A methionine, its flexible, greasy side chain presented on a helix, is the most distinctive residue of the site we are looking at. The target is a bacterial HTH merR-type domain-containing protein, and the binder is a nanobody. All structures and outcomes here come from computation, and none from experiment.

Target: MMADGTLITIREIVKRHNVTSFTVNHYTDIGLLNVVSKKKNVRLYDASEVKERLKRIVELKDQGYPLRLIRMELLKG

Starting nanobody: QVQLVETGGGLVQAGGSLRLSCAASGNISSIEAMGWFRQAPGKQRELVAAIFSDGETDYADSVKGRFTISRDNTKGSVYLQMNSLKPEDTAVYYCAAVLRLSRDRARMYWGRGTQVTVSS

Folding the sequences together gives this model.
Amino acid sequence: MMADGTLITIREIVKRHNVTSFTVNHYTDIGLLNVVSKKKNVRLYDASEVKERLKRIVELKDQGYPLRLIRMELLKG
Amino acid sequence: QVQLVETGGGLVQAGGSLRLSCAASGNISSIEAMGWFRQAPGKQRELVAAIFSDGETDYADSVKGRFTISRDNTKGSVYLQMNSLKPEDTAVYYCAAVLRLSRDRARMYWGRGTQVTVSS
Repeated sequence: MMADGTLITIREIVKRHNVTSFTVNHYTDIGLLNVVSKKKNVRLYDASEVKERLKRIVELKDQGYPLRLIRMELLKG
Repeated sequence: QVQLVETGGGLVQAGGSLRLSCAASGNISSIEAMGWFRQAPGKQRELVAAIFSDGETDYADSVKGRFTISRDNTKGSVYLQMNSLKPEDTAVYYCAAVLRLSRDRARMYWGRGTQVTVSS
């Protein structure tokens, strides 16, 4: 049973998390956010993963991490 | 795997200097970044300085111009030269290293930390 699989678009991410679409696309391009699937050329993301990833990115930025190091931290196993 | 051992911490008067060293052993050829973090009492741990395998560096604004990170590319050692020390620099300083495990995986290893105390 997939209890956590709510899929959202970039538009919804922007609205829910008060970020720009440029930021979402940039984070996607460098691997900080993961596209789960595409529907009619629209990128879809897992809502809970996006929430957790964006929260973690803010926490690491508050600790002074540059984006290069944040990427390394979030991609560890 | 890598083990990290910090040395060089201690007590120093404000305005003084201190040099921290961190020696890595184990799979040092896979290290892609090393750095120093610090945590003062009652404060969140923060990055002090990082150095990447290509030589790029990054510093916290509060230490720019006073601290210098450097690395021995062949030994997996990293150093932090701390000049013009202030009481605000008092903290436990941690060495960290990021190892590439595969194309899609990296892991950060941490030392146990060394205390730096700057008296006024």

Numbering is sequential, with no antibody scheme. That methionine is the target's Met72, with Arg68 and Leu69 nearby. Every substitution is made in the nanobody and compared with the current lead, at first the starting design.

## Round 1: Asp54 and Asp58

In CDR2, Asp54 forms a salt bridge with the target's Arg68, and Asp58 rests against its Pro66. Does p.Asp54Met + p.Asp58Glu make this nanobody a better binder?

No, a worse one, by prediction, and it has no reliable placement on the target. Methionine gives up a charge and glutamate adds length, but we cannot tell which matters.

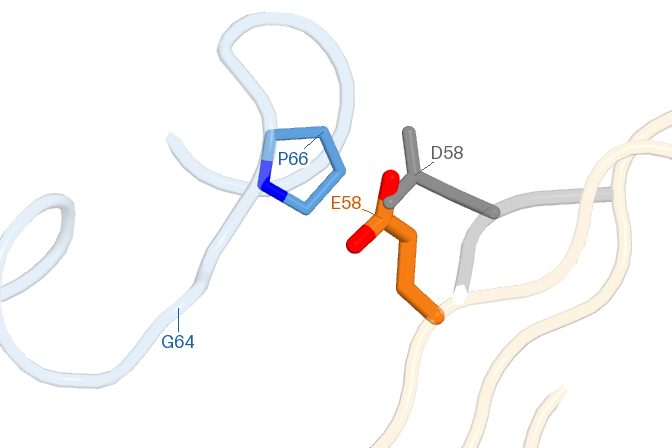
p.Asp58Glu with the target's Gly64 and Pro66, showing the old side chain in gray, the new one in orange and target residues in blue. Throughout, dashed lines are the polar contacts of just the one model drawn; a bond that most other predictions lack is treated as absent in the text.

## Round 2: Glu32 and Met108

Glu32 in CDR1 grazes the target's Met72, while Met108 in CDR3 lies against its Leu69. Is p.Glu32Leu + p.Met108Arg something we would regret ordering?

Probably; predicted binding gets much worse. No trustworthy complex emerges, so contacts cannot explain the loss, and neither substitution can be blamed alone.

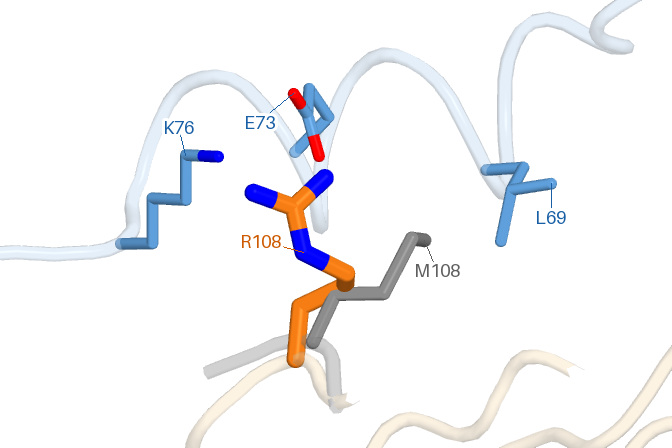
p.Met108Arg with the target's Leu69, Glu73 and Lys76.

## Round 3: Val98 and Arg107

In CDR3, Val98 presses on the target's Met72 and Arg107 just brushes its Lys76. Is p.Val98Ala + p.Arg107Trp tolerated without loss of affinity?

No, predicted affinity falls sharply, and the binding position becomes uncertain. Alanine may leave a gap beside Met72, though the bulky tryptophan could also be responsible.

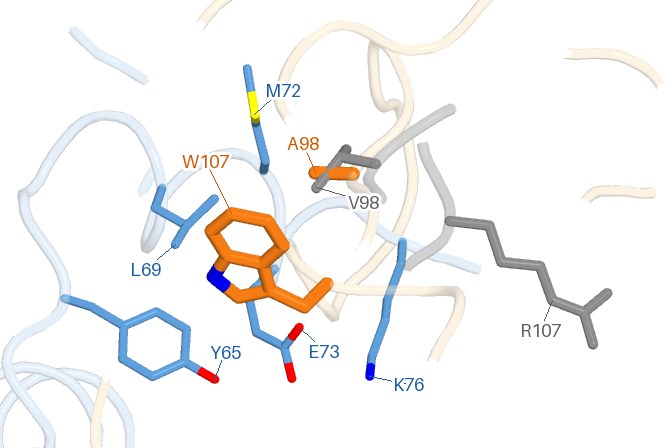
p.Val98Ala + p.Arg107Trp with the target's Tyr65, Leu69, Met72, Glu73 and Lys76.

## Round 4: Phe52 and Glu56

Phe52 in CDR2 lies across the target's Arg68, Leu69 and Met72, and Glu56 makes a salt bridge with that arginine. What would you expect p.Phe52Ile + p.Glu56Lys to do to binding?

Weaken it greatly, the prediction says, with no settled fit. A flat ring is gone and a positive charge would now face Arg68; either could be costly.

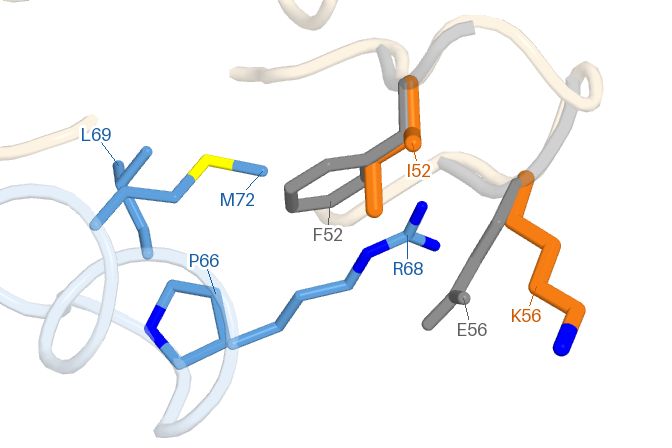
p.Phe52Ile + p.Glu56Lys with the target's Pro66, Arg68, Leu69 and Met72.

## Round 5: Phe52

Take Phe52 alone, still against the target's Arg68, Leu69 and Met72. Does p.Phe52Met give us a better binder?

No, a far worse one in the model, which cannot place it with confidence. Methionine is hydrophobic too, so greasiness seems insufficient. The site probably needs the ring's broad, rigid face.

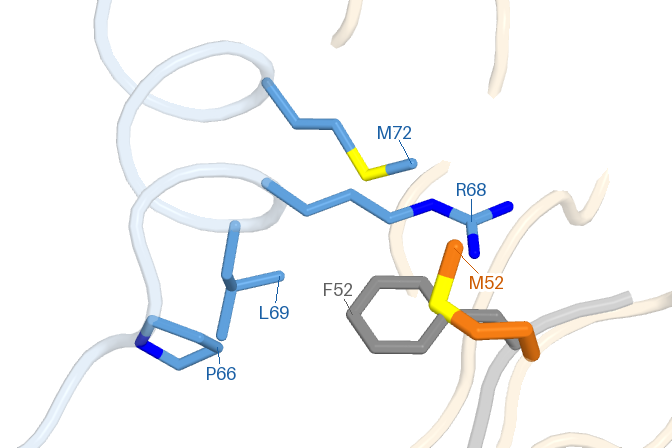
p.Phe52Met with the target's Pro66, Arg68, Leu69 and Met72.

## Round 6: Phe52 and Glu56

Again we start from Phe52 on the target's helix and Glu56 paired with its Arg68. Would we regret ordering p.Phe52Ile + p.Glu56Gln?

Probably; computed binding is much weaker, without a dependable pose. Neutral glutamine fails to rescue the isoleucine variant, so charge repulsion is unlikely to be the whole story of round 4. The missing ring is a suspect, although the salt bridge goes too.

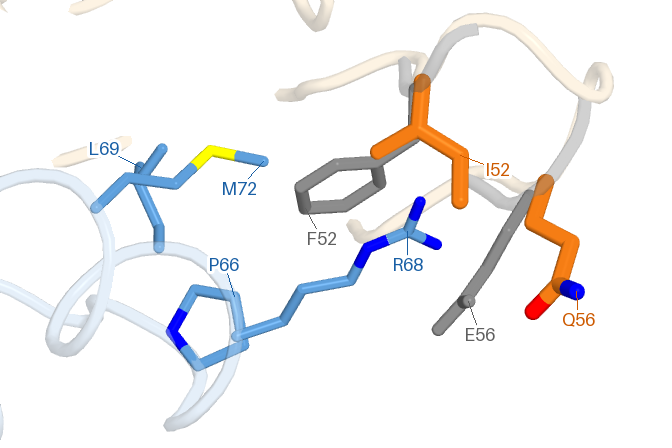
p.Phe52Ile + p.Glu56Gln with the target's Pro66, Arg68, Leu69 and Met72.

## Round 7: Ala33 and Phe52

Ala33 in CDR1 sits against the target's Met72, which Phe52 touches along with Arg68 and Leu69. Is p.Ala33Val + p.Phe52Asp tolerated without loss of affinity?

No, the predicted loss is large, and no clear arrangement remains. Aspartate might suit Arg68, but it is a poor partner for leucine and methionine. Valine may add crowding.

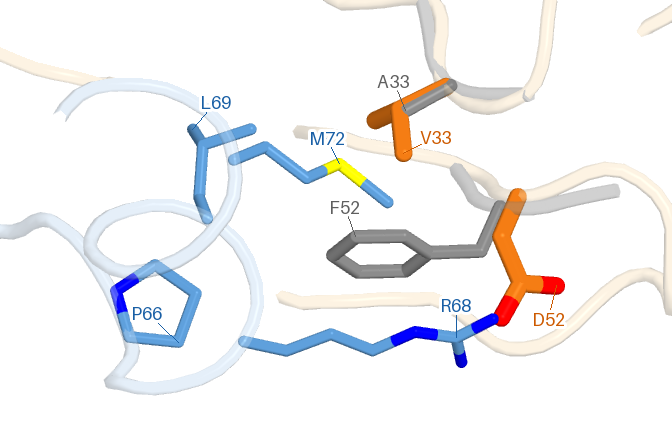
p.Ala33Val + p.Phe52Asp with the target's Pro66, Arg68, Leu69 and Met72.

## Round 8: Glu32 and Arg103

Glu32 only skims the target's Met72, and Arg103 in CDR3 has no lasting contact. What should p.Glu32Asp + p.Arg103Glu do to binding, if anything?

Probably weaken it, according to the calculation, which leaves the pose in doubt. Such sparse starting contacts do not explain the result.

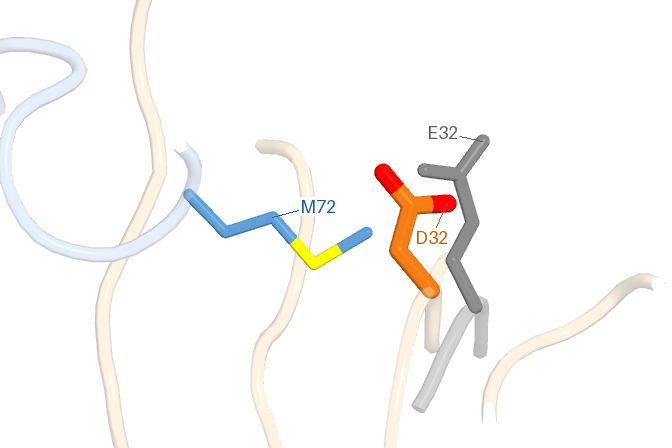
p.Glu32Asp with the target's Met72.

## Round 9: Val98

Val98 offers the target's Met72 a small hydrocarbon surface. Does p.Val98Thr make a better binder?

No, a worse one is predicted, with no secure placement. Threonine keeps valine's shape but swaps a methyl for a hydroxyl, so this position probably wants a nonpolar side chain.

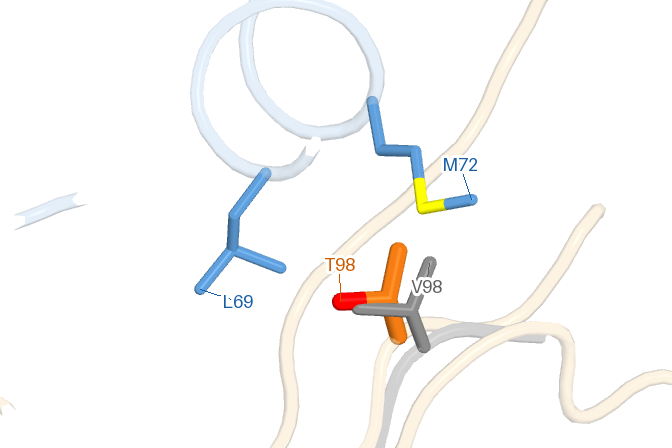
p.Val98Thr with the target's Leu69 and Met72.

## Round 10: Ala106

Ala106 in CDR3 makes only glancing contact with the target's Met72, Leu75, Lys76 and Gly77. Is p.Ala106Phe an order we would regret?

No, it greatly improves predicted binding. Phe106 settles against Met72, and its backbone hydrogen-bonds to the backbones of Leu75 and Gly77. The nanobody's Asp104 also gains a salt bridge with the target's Arg71. The ring likely fills vacant space and steadies CDR3 against the end of the target chain. This variant becomes the current lead.

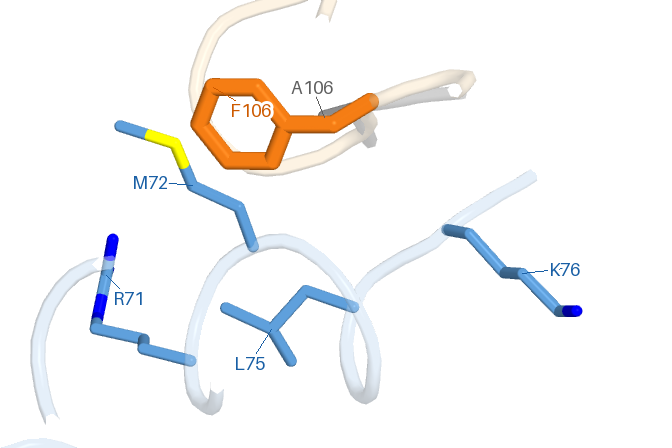
p.Ala106Phe with the target's Arg71, Met72, Leu75 and Lys76.

## Round 11: Phe52 and Met108

Phe52 covers the target's Arg68, Leu69 and Met72, and Met108 also touches Leu69. Is p.Phe52Tyr + p.Met108Arg tolerated without loss of affinity?

Yes, and predicted affinity even improves. Tyr52 keeps a ring against Arg68 and Met72. Arg108 forms a salt bridge with the target's Glu73, despite lying near its positive Lys76, and the nanobody's Leu101 now meets Gly77. The new charge pair may help, but we cannot divide the credit. Arg108 also featured in round 2, so that loss may reflect Leu32 or the different background. Both substitutions join the current lead.

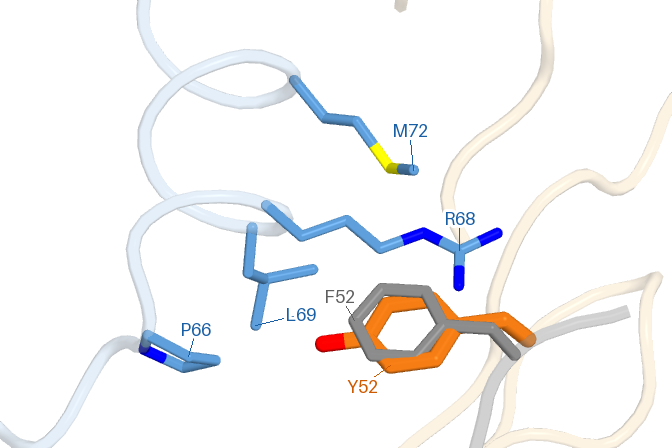
p.Phe52Tyr with the target's Pro66, Arg68, Leu69 and Met72.

## Round 12: Tyr52 and Phe106

Tyr52 leans on the target's Arg68 and Met72. Phe106 contacts Met72 and Leu75, with backbone hydrogen bonds to Leu75 and Gly77. What do you expect from p.Tyr52Trp + p.Phe106Lys?

Much weaker binding is predicted, and the model finds no convincing fit. Lysine would bring charge to a nonpolar patch near the target's Arg71, while tryptophan may be too large at 52.

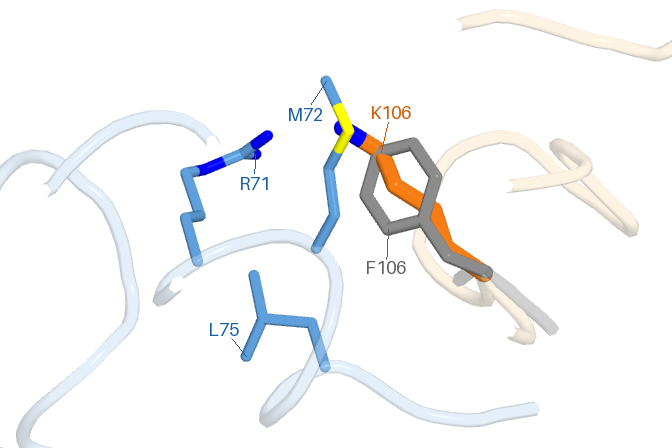
p.Phe106Lys with the target's Arg71, Met72 and Leu75.

## Round 13: Ala33 and Phe106

Ala33 now only brushes the target's Leu69 and Met72, while Phe106 holds Met72, Leu75 and Gly77 as before. Does p.Ala33His + p.Phe106Trp make a better binder?

No, a much worse one by prediction, with its position unresolved. Both side chains grow beside Met72, so crowding is plausible at either place.

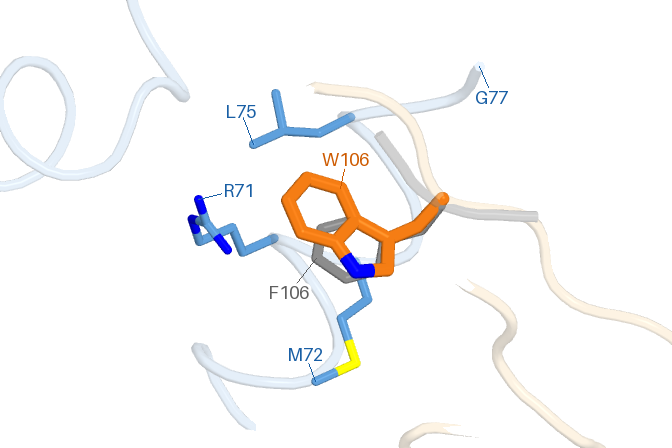
p.Phe106Trp with the target's Arg71, Met72, Leu75 and Gly77.

## Round 14: Asp58 and Val98

Asp58 rests on the target's Pro66, and Val98 on its Met72. Would we regret ordering p.Asp58His + p.Val98Phe?

No, modelled binding improves. His58 stays against Pro66, while Phe98 spreads over Leu69, Met72 and Glu73. The nanobody's Ala33 closes on Met72 and its Arg105 meets Lys76, although its Arg100 approaches the like-charged Arg71. A larger nonpolar surface at 98 fits what alanine and threonine suggested, but histidine may contribute too. The current lead takes both substitutions.

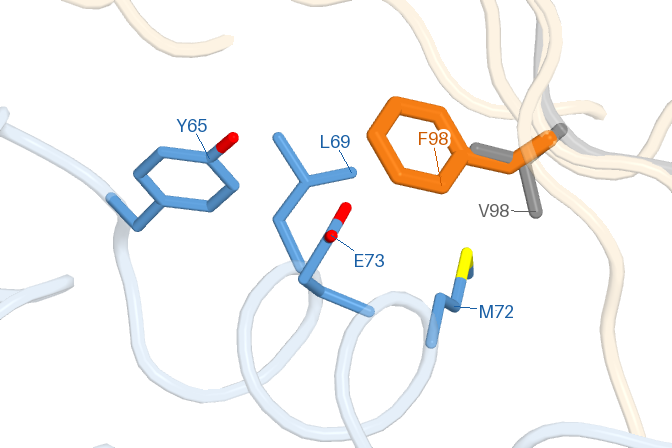
p.Val98Phe with the target's Tyr65, Leu69, Met72 and Glu73.

## Round 15: Asp54

Asp54 still makes its salt bridge with the target's Arg68. Is p.Asp54Pro tolerated without loss of affinity?

Yes, with predicted affinity about the same. Pro54 has no persistent target contact, and the nanobody's Phe106 stops packing against Leu75. The bridge appears dispensable here, perhaps because Glu56 also pairs with Arg68. With no clear gain, the current lead keeps Asp54.

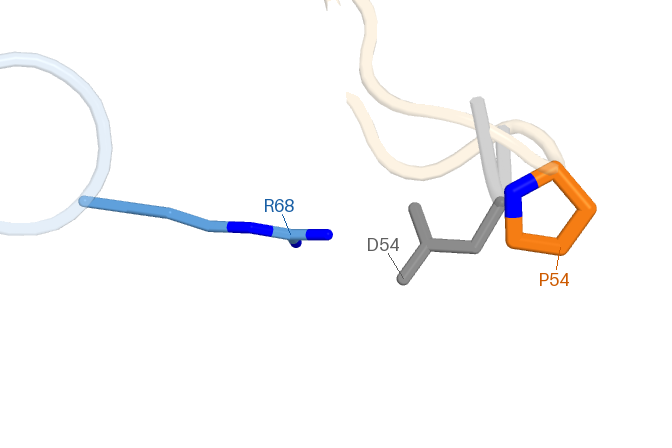
p.Asp54Pro with the target's Arg68.

## Round 16: Asp54 and Phe106

Asp54 pairs with the target's Arg68, while Phe106 sits on Met72 and Leu75 and hydrogen-bonds through its backbone to Leu75 and Gly77. What would you expect p.Asp54Thr + p.Phe106Leu to do?

Weaken binding considerably, the model says. Thr54 hardly reaches Arg68, and Leu106 keeps Met72 but loses Leu75 and the backbone hydrogen bonds. The nanobody's Asp104 loses its bridge to Arg71, its Arg100 moves off that arginine, and its Glu32 loses a contact with Met72. Since round 15 tolerated losing Asp54, leucine is the likelier cause, though it is not tested alone.

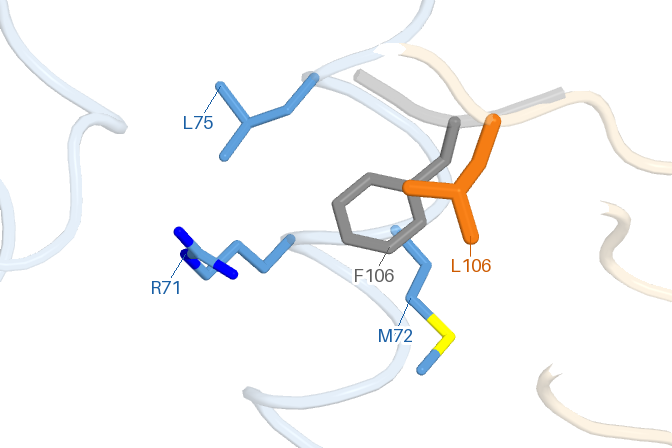
p.Phe106Leu with the target's Arg71, Met72 and Leu75.

## The design and its site

The best design is the one from round 14, carrying p.Phe52Tyr + p.Asp58His + p.Val98Phe + p.Ala106Phe + p.Met108Arg. It is predicted to bind far better than the start, through a confidently modelled interface.

Final nanobody: QVQLVETGGGLVQAGGSLRLSCAASGNISSIEAMGWFRQAPGKQRELVAAIYSDGETHYADSVKGRFTISRDNTKGSVYLQMNSLKPEDTAVYYCAAFLRLSRDRFRRYWGRGTQVTVSS

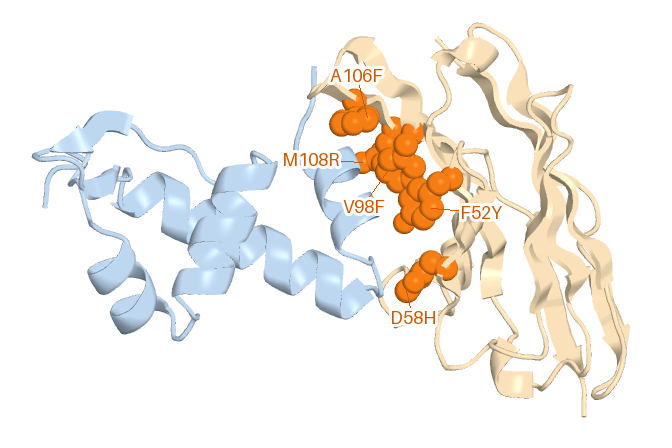
The whole final complex, with the target in pale blue, the nanobody in pale orange and side chains that differ from the start as orange spheres.

So what does this target want? The predictions favor aromatic rings around its Met72: phenylalanine or tyrosine at nanobody position 52, phenylalanine at 98 and, above all, phenylalanine at 106, where the backbone also pairs with the target's Leu75 and Gly77. Small Ala33 fits alongside.

Around that core, the favored design matches charges: Glu56 and the apparently dispensable Asp54 with the target's Arg68, Asp104 with its Arg71, and Arg108 with its Glu73. His58 covers the target's Pro66, and the framework residues Phe37, Gln44 and Leu47, never varied, hold the stretch from its Asp62 to Pro66.

The predictions argue against giving up the ring at 52 or putting a polar group at 98. With less certainty, because these substitutions come in pairs, they also disfavor shrinking 98, enlarging 33, removing the acid at 56, tryptophan at 52, and leucine, lysine or tryptophan at 106.